Researcher: The target is a DUF1902 domain-containing protein from Bacillota: MKKIKIFLDYQCCPLWAYDEEGELICNELIDELKNETEIEEILDDIQNTYDSLFVDNDIYFEYQGFENEEEKDAFLRKISRVIDLIQLKVGGIYIVENKVNV

The starting binder is a nanobody: QVQLVESGGGMVQPGGSLRLSCAASGFTLSRHMMSWVRRAPGKGPEWVSTIFTIGDDSDYADSVKGRFTISRDNAKNTLYLQMNSLKPEDTALYYCAKLGPYRSLGLDYWGQGTQVTVSS

The predicted pose of the binder on its target:
Amino acid sequence: MKKIKIFLDYQCCPLWAYDEEGELICNELIDELKNETEIEEILDDIQNTYDSLFVDNDIYFEYQGFENEEEKDAFLRKISRVIDLIQLKVGGIYIVENKVNV
Amino acid sequence: QVQLVESGGGMVQPGGSLRLSCAASGFTLSRHMMSWVRRAPGKGPEWVSTIFTIGDDSDYADSVKGRFTISRDNAKNTLYLQMNSLKPEDTALYYCAKLGPYRSLGLDYWGQGTQVTVSS
Repeated sequence: MKKIKIFLDYQCCPLWAYDEEGELICNELIDELKNETEIEEILDDIQNTYDSLFVDNDIYFEYQGFENEEEKDAFLRKISRVIDLIQLKVGGIYIVENKVNV
Repeated sequence: QVQLVESGGGMVQPGGSLRLSCAASGFTLSRHMMSWVRRAPGKGPEWVSTIFTIGDDSDYADSVKGRFTISRDNAKNTLYLQMNSLKPEDTALYYCAKLGPYRSLGLDYWGQGTQVTVSS
């Protein structure tokens, strides 16, 4: 089966799609999900939130993380929700893995 | 002004090793996800390996797992691919690529490539 890994890196979509041979094919919303506005919006929000945890200017590049556990927990629930939605839509075609570590 | 310059390719016998280098200029390599991609004669691009920004975690195509190692030296702003146990199937033009948020596989910038030829 094809595979979706959900994980975070700076300025990247959280969705990483792999073919049956284990080759990375895209880092964006897959065609099977292109009409799923809620999934797209949650993924965009996840990316924006994660990117906001970095200082990135001409002098400094630094991951600062979440200021408090309440914000971190809310973020992780958002990750879990989008994974559930993705699994509901494409879980028969893709194995969906949660690889998030914040 | 972003430039990627690959080097270290050459001819090698099956079972041999090569180390490819990718010198980056115009950006700080450690702030971006970086990948190796290869193109065999008559084929389109094939993803080989990616090194991620946080934690220097890496991922590999199944065809190269256990044989290839991606790494970087941030002080030299240079990406590496250590290729061991080379096979004729690894013959290709190898590119390093800067992945970005605007494209699949982040193929915004490519170098000119370095040729790897594995034959008897």

Where do they meet?

Modeller: Numbering runs sequentially along each chain, without an antibody scheme. In the binder's CDR1 loop, R31 forms a salt bridge with target D56, and M33 rests on target W16. CDR2 residues F52, T53 and I54 gather around target D9 and nearby aromatic rings. Framework W47 and CDR3 L105 meet target L24. All structures and binding effects here are computed; none was measured.

Researcher: What does R31→I/F52→K do?

Modeller: It is predicted to impair binding. R31 pairs with target D56, and F52 lies against target F7, D9 and W16. The variant cannot be placed reliably, so its contacts are unknown, but losing either that charge or that ring could hurt.

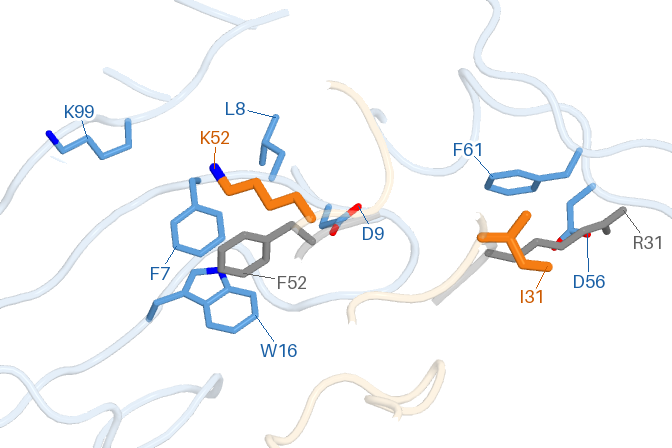
R31→I/F52→K near target F7, D9, W16 and D56, with old side chains gray, new ones orange and target residues blue. Here and below, any dashes link polar atoms that lie close in one sampled model; the description keeps to bonds found in a majority of the models.

Researcher: And T53→V/G100→S?

Modeller: The calculation disfavors it. T53 hydrogen-bonds to target D9, while G100 in CDR3 grazes target Q11. Without a dependable model of the new complex, the cause is unclear. The starting design remains the template.

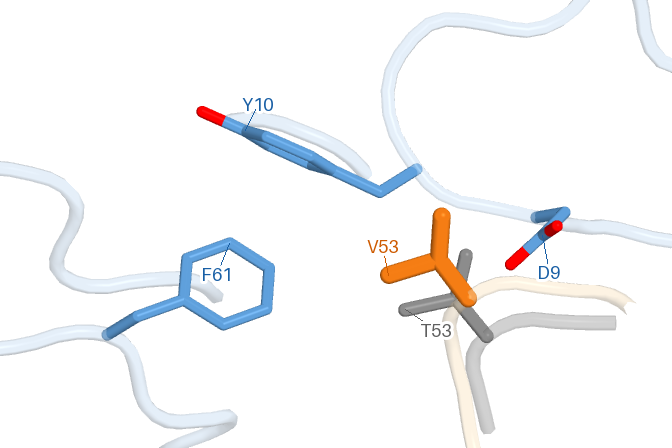
T53→V beside target D9, Y10 and F61.

Researcher: How about M33→A/I54→M?

Modeller: This is a far better predicted binder and becomes the template. M54 keeps the backbone hydrogen bond to target D9 and the contact with target F54, and also reaches target Y63. A33 only brushes target D9 and C12, giving up target W16, which binder L99 now meets. Flexible methionine may suit the aromatic pair while alanine makes room for CDR3, though the step does not separate these effects.

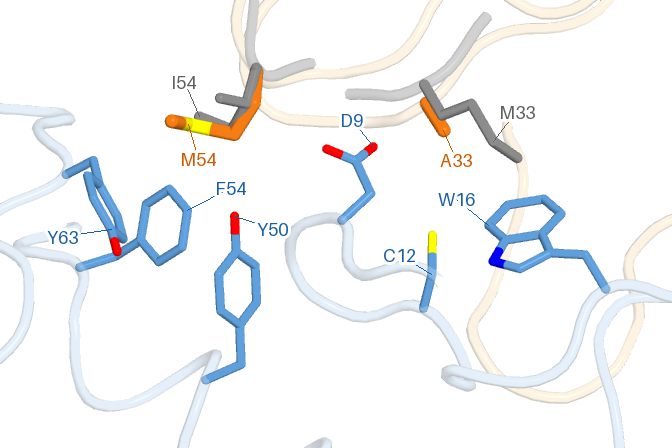
M33→A/I54→M among target D9, W16, F54 and Y63.

Researcher: What follows from R31→S/Y102→I?

Modeller: It comes out behind in the prediction. S31 still touches target F61 but loses arginine's salt bridge to target D56 and hydrogen bond to the target N57 backbone. That probably matters more than losing Y102's faint contacts with target N27 and E28.

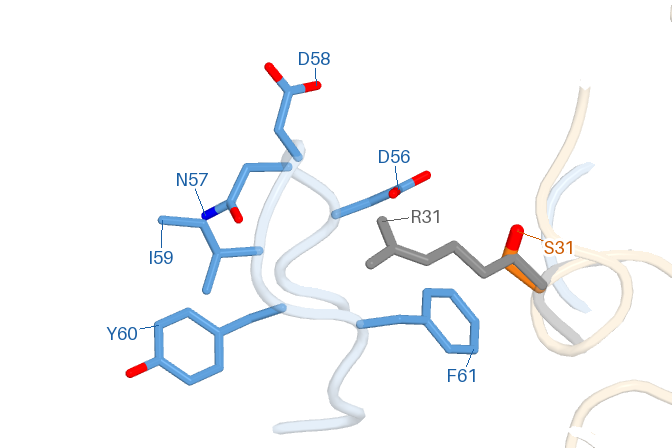
R31→S beside target D56, N57 and F61.

Researcher: And A33→L/L99→G?

Modeller: That gives a poorer predicted binder. L33 reaches target C12 and W16, and Y102 gains target C26, but G99 loses leucine's contact with W16. Covering this target tryptophan from position 33 apparently does not replace covering it from CDR3.

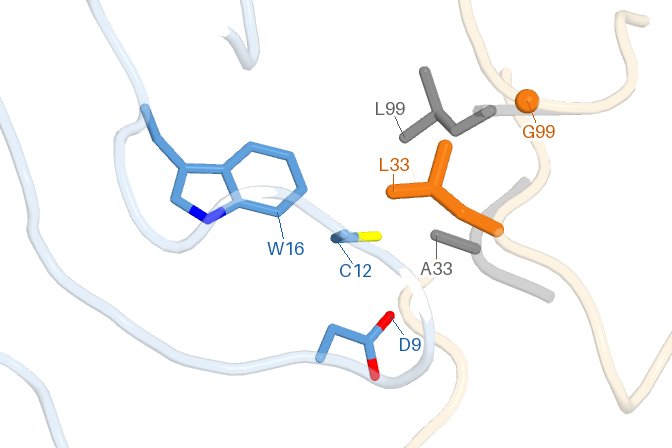
A33→L/L99→G near target D9, C12 and W16.

Researcher: How does T53→L/Y102→S fare?

Modeller: It is disfavored by the calculation. L53 retains the backbone bond to target D9 and the packing against target Y10 and F61, but lacks threonine's side-chain hydrogen bond. S102 keeps tyrosine's marginal contacts. Leucine may be too long here, although neither swap is isolated.

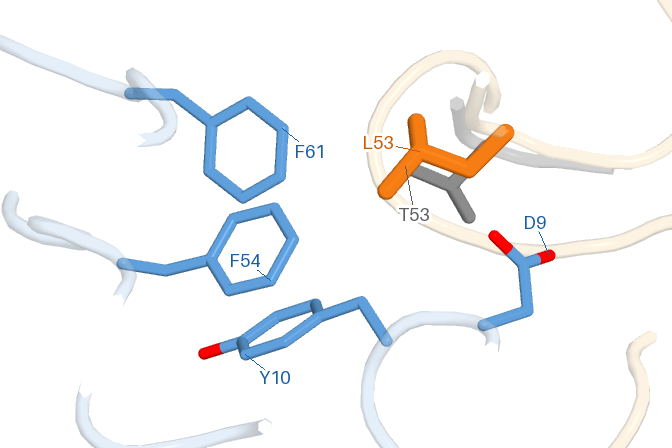
T53→L among target D9, Y10, F54 and F61.

Researcher: What about A33→W/M54→N?

Modeller: This step is predicted to impair binding greatly. W33 contacts target C12, W16 and N27, but binder L99 loses W16. Short, polar N54 gives up target F54 and Y63 and the backbone bond to target D9, while T53 loses target Y10 and F61. Crowding at 33 and poor filling at 54 are both plausible.

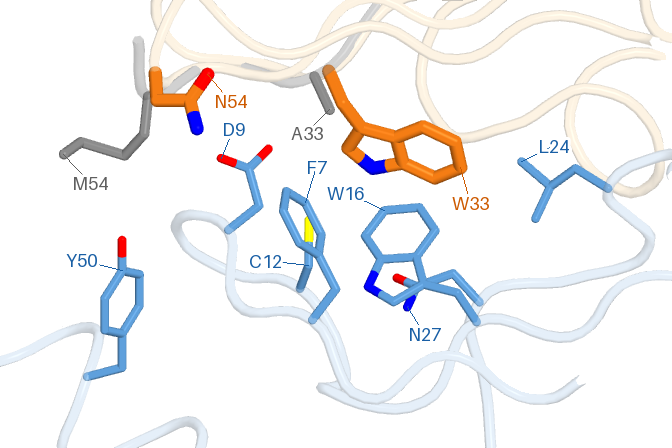
A33→W/M54→N near target D9, C12, W16 and N27.

Researcher: And M54→P/P101→G/D108→E?

Modeller: It falls far behind in the prediction. P54 keeps target F54 but loses target Y63 and the bond to target D9, and T53 again loses its aromatic contacts. Proline has no backbone NH and may distort CDR2. Neither G101 nor E108 makes a lasting contact.

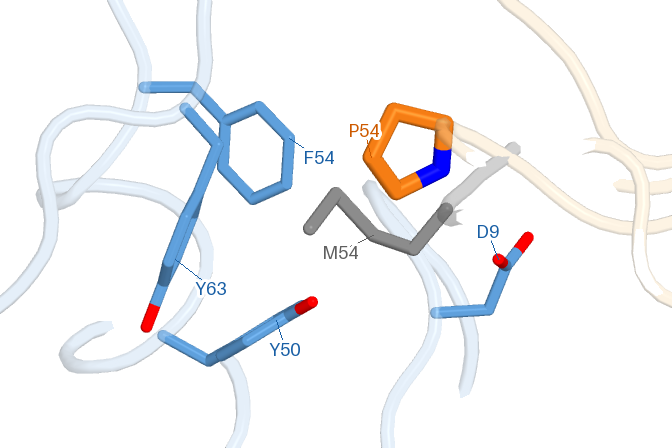
M54→P beside target D9, Y50, F54 and Y63.

Researcher: What of M54→P/P101→G/S104→G?

Modeller: The calculation strongly disfavors it. None of the new residues holds onto the target, so methionine's contacts disappear. T53 loses target Y10 and F61, and binder D59 loses its hydrogen bond to target Y18. Proline is the likely cause, though P101→G accompanies it both times.

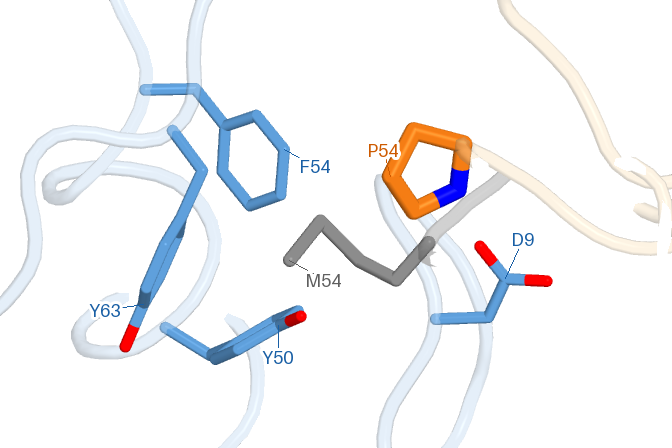
M54→P with target D9, F54 and Y63.

Researcher: How does H32→S/M54→H compare?

Modeller: It is a poorer predicted binder. H54 keeps methionine's partners, target D9, F54 and Y63, and S32 loses only a light touch on target Q11. The contacts do not clearly explain this result.

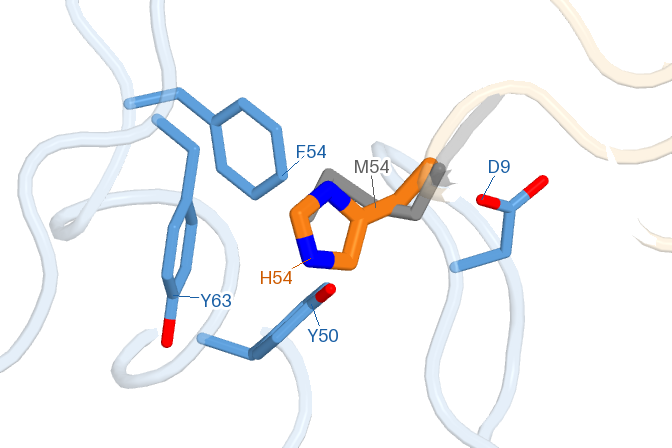
M54→H among target D9, Y50, F54 and Y63.

Researcher: And S30→R/R31→Y?

Modeller: This comes out far behind in the prediction. Both new side chains lean on target F61, but the links to target D56 and N57 vanish. An arginine one position away does not restore them, suggesting that the charge needs precise placement.

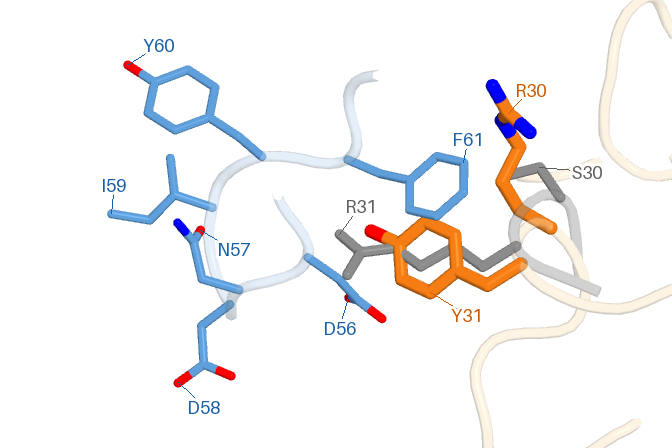
S30→R/R31→Y near target D56, N57 and F61.

Researcher: What happens with F52→P/P101→N?

Modeller: The pair is predicted to impair binding. P52 still meets target F7 and D9 but no longer reaches target W16, and N101 loses slight contacts with target Q11 and Q47. Phenylalanine's broad ring probably spans this aromatic patch better.

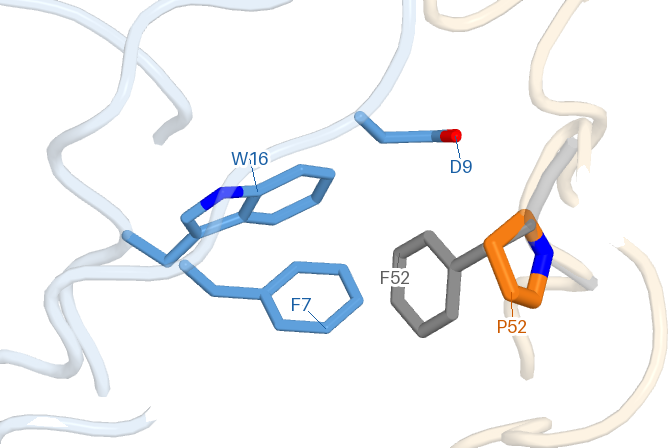
F52→P beside target F7, D9 and W16.

Researcher: And R31→L/H32→Y/L105→I?

Modeller: It is a far poorer predicted binder, with no trustworthy placement on the target. In the template, these positions meet target D56, Q11 and L24 respectively. Leucine cannot supply the salt bridge, but the other swaps may contribute.

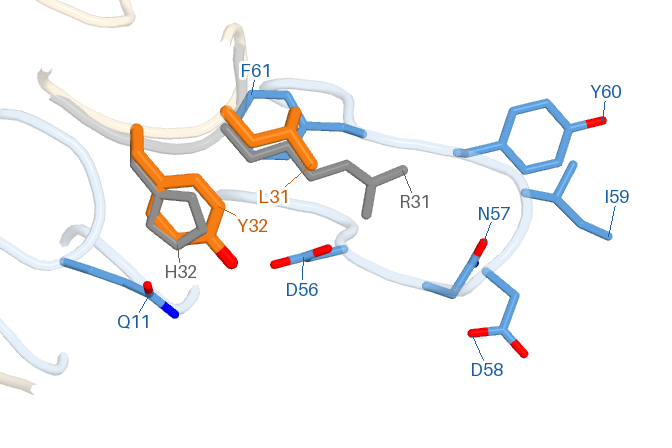
R31→L/H32→Y near target Q11, D56 and F61.

Researcher: What about T53→V/S104→G?

Modeller: The calculation favors it, making it the new template. V53 trades threonine's side-chain hydrogen bond to target D9 for packing, keeping the backbone bond and the contacts with target Y10 and F61. G104 brushes target N27 and E28, where S104 had no stable contact. Valine preserves threonine's compact, branched shape, and glycine may let CDR3 approach. Since T53→V came out behind with G100→S on the starting design, valine alone cannot take the credit.

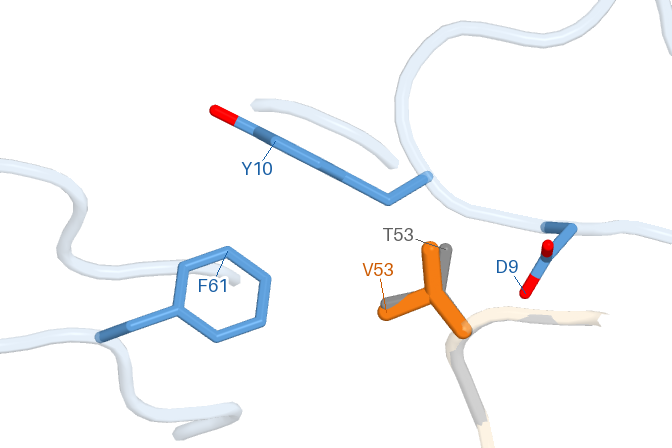
T53→V with target D9, Y10 and F61.

Researcher: How does R31→Y/F52→V/L105→Q fare?

Modeller: It is strongly disfavored by the calculation, and its binding geometry is uncertain. The swaps remove the charge facing target D56, the ring against target F7 and W16, and the hydrophobic partner of target L24. Any of these could matter.

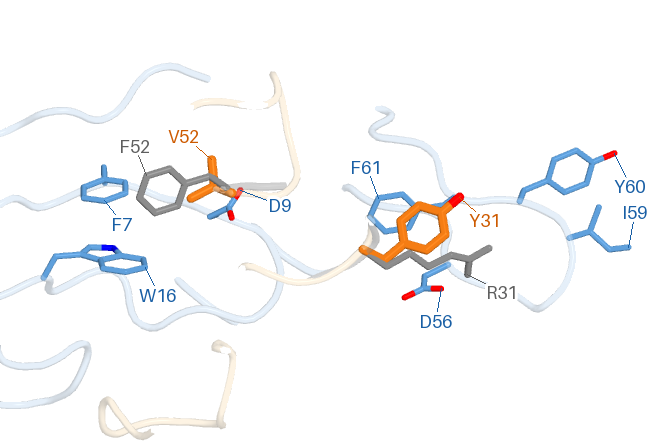
R31→Y/F52→V overlaid on the template's pose, near target F7, W16, D56 and F61.

Researcher: And L99→R/P101→G/Y102→S?

Modeller: This step is predicted to improve binding and supplies the new template. R99 keeps leucine's contact with target W16 and adds a hydrogen bond to target N27, as befits a long side chain with a polar tip. G101 has no steady partner, and S102 grazes target E28. Elsewhere, the G104 backbone bonds to target E28, L105 gains target I25, and framework D62 meets target E21. The swaps may jointly help CDR3 settle.

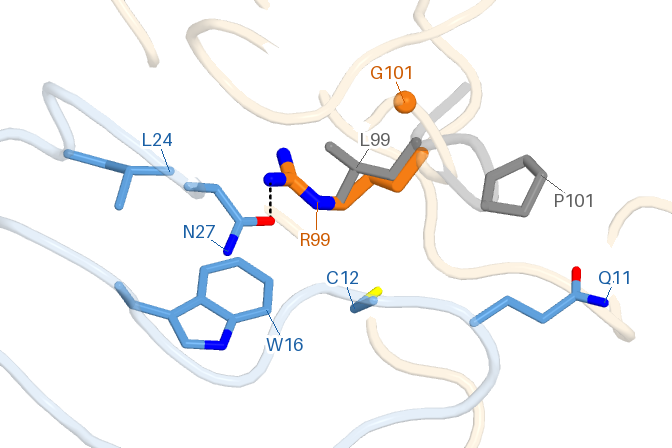
L99→R/P101→G near target Q11, W16 and N27.

Researcher: What does S30→V/R99→S/G106→H do?

Modeller: It yields a far poorer predicted binder. None of the new residues engages the target steadily. R99's contacts with target W16 and N27 go, as do G104's backbone bonds to target N27 and E28 and L105's contact with target I25. Serine may be too short, or histidine may unsettle the loop.

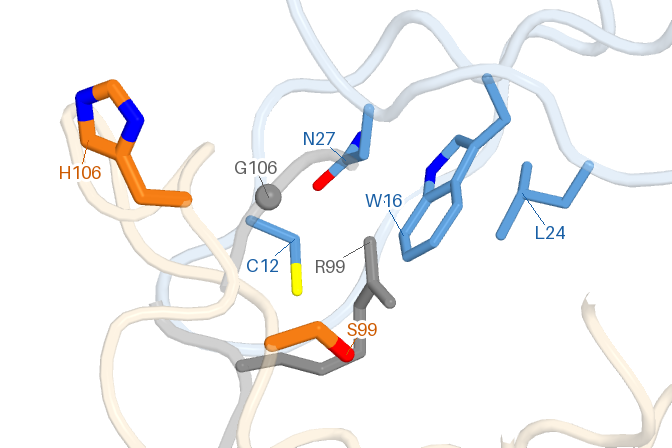
R99→S/G106→H near target W16, L24 and N27.

Researcher: And S30→G/A33→Q?

Modeller: The prediction puts it far behind. G30 grazes target F61 just as serine does. Q33 adds hydrogen bonds to target D9 and the target Y10 backbone, yet R99 loses target W16. A larger residue at 33 again seems to compete with position 99, despite its added contacts.

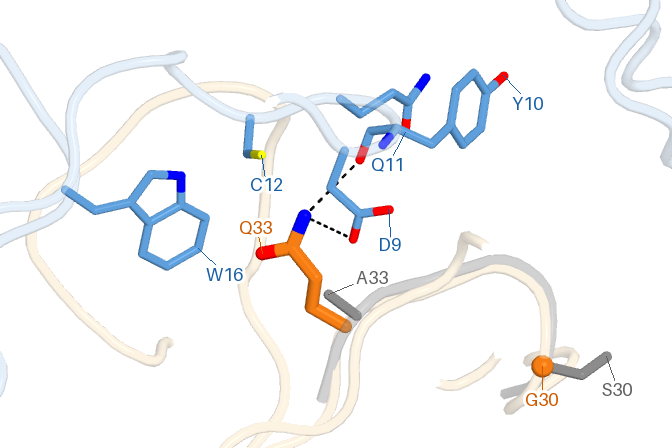
S30→G/A33→Q near target D9, Y10, C12 and W16.

Researcher: Which design is best overall?

Modeller: The one carrying M33→A/T53→V/I54→M/L99→R/P101→G/Y102→S/S104→G. It is a far better predicted binder than the start, with a confidently modelled interface: QVQLVESGGGMVQPGGSLRLSCAASGFTLSRHAMSWVRRAPGKGPEWVSTIFVMGDDSDYADSVKGRFTISRDNAKNTLYLQMNSLKPEDTALYYCAKRGGSRGLGLDYWGQGTQVTVSS

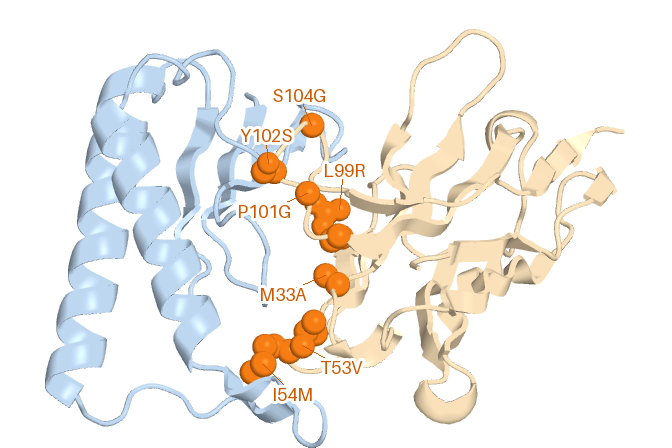
The final complex, with the target pale blue, the binder pale orange and side chains changed from the start as orange spheres.

Researcher: What does this target want from a binder?

Modeller: The predictions favor arginine at 31 to meet target D56 and N57, and a small residue at 33, apparently leaving target W16 accessible to R99. In CDR2 they favor aromatic F52, a compact branched residue at 53 and flexible, hydrophobic M54 against target F54 and Y63, with the backbones of 53 and 54 bonded to target D9. In the preferred CDR3, R99 and the G104 backbone bond to target N27, while L105 joins framework W47 on target L24.

They disfavor designs that replace R31, enlarge A33, put proline at 52 or 54, make 54 polar or shorten 99. Because the swaps come in groups, each single-position preference is an inference.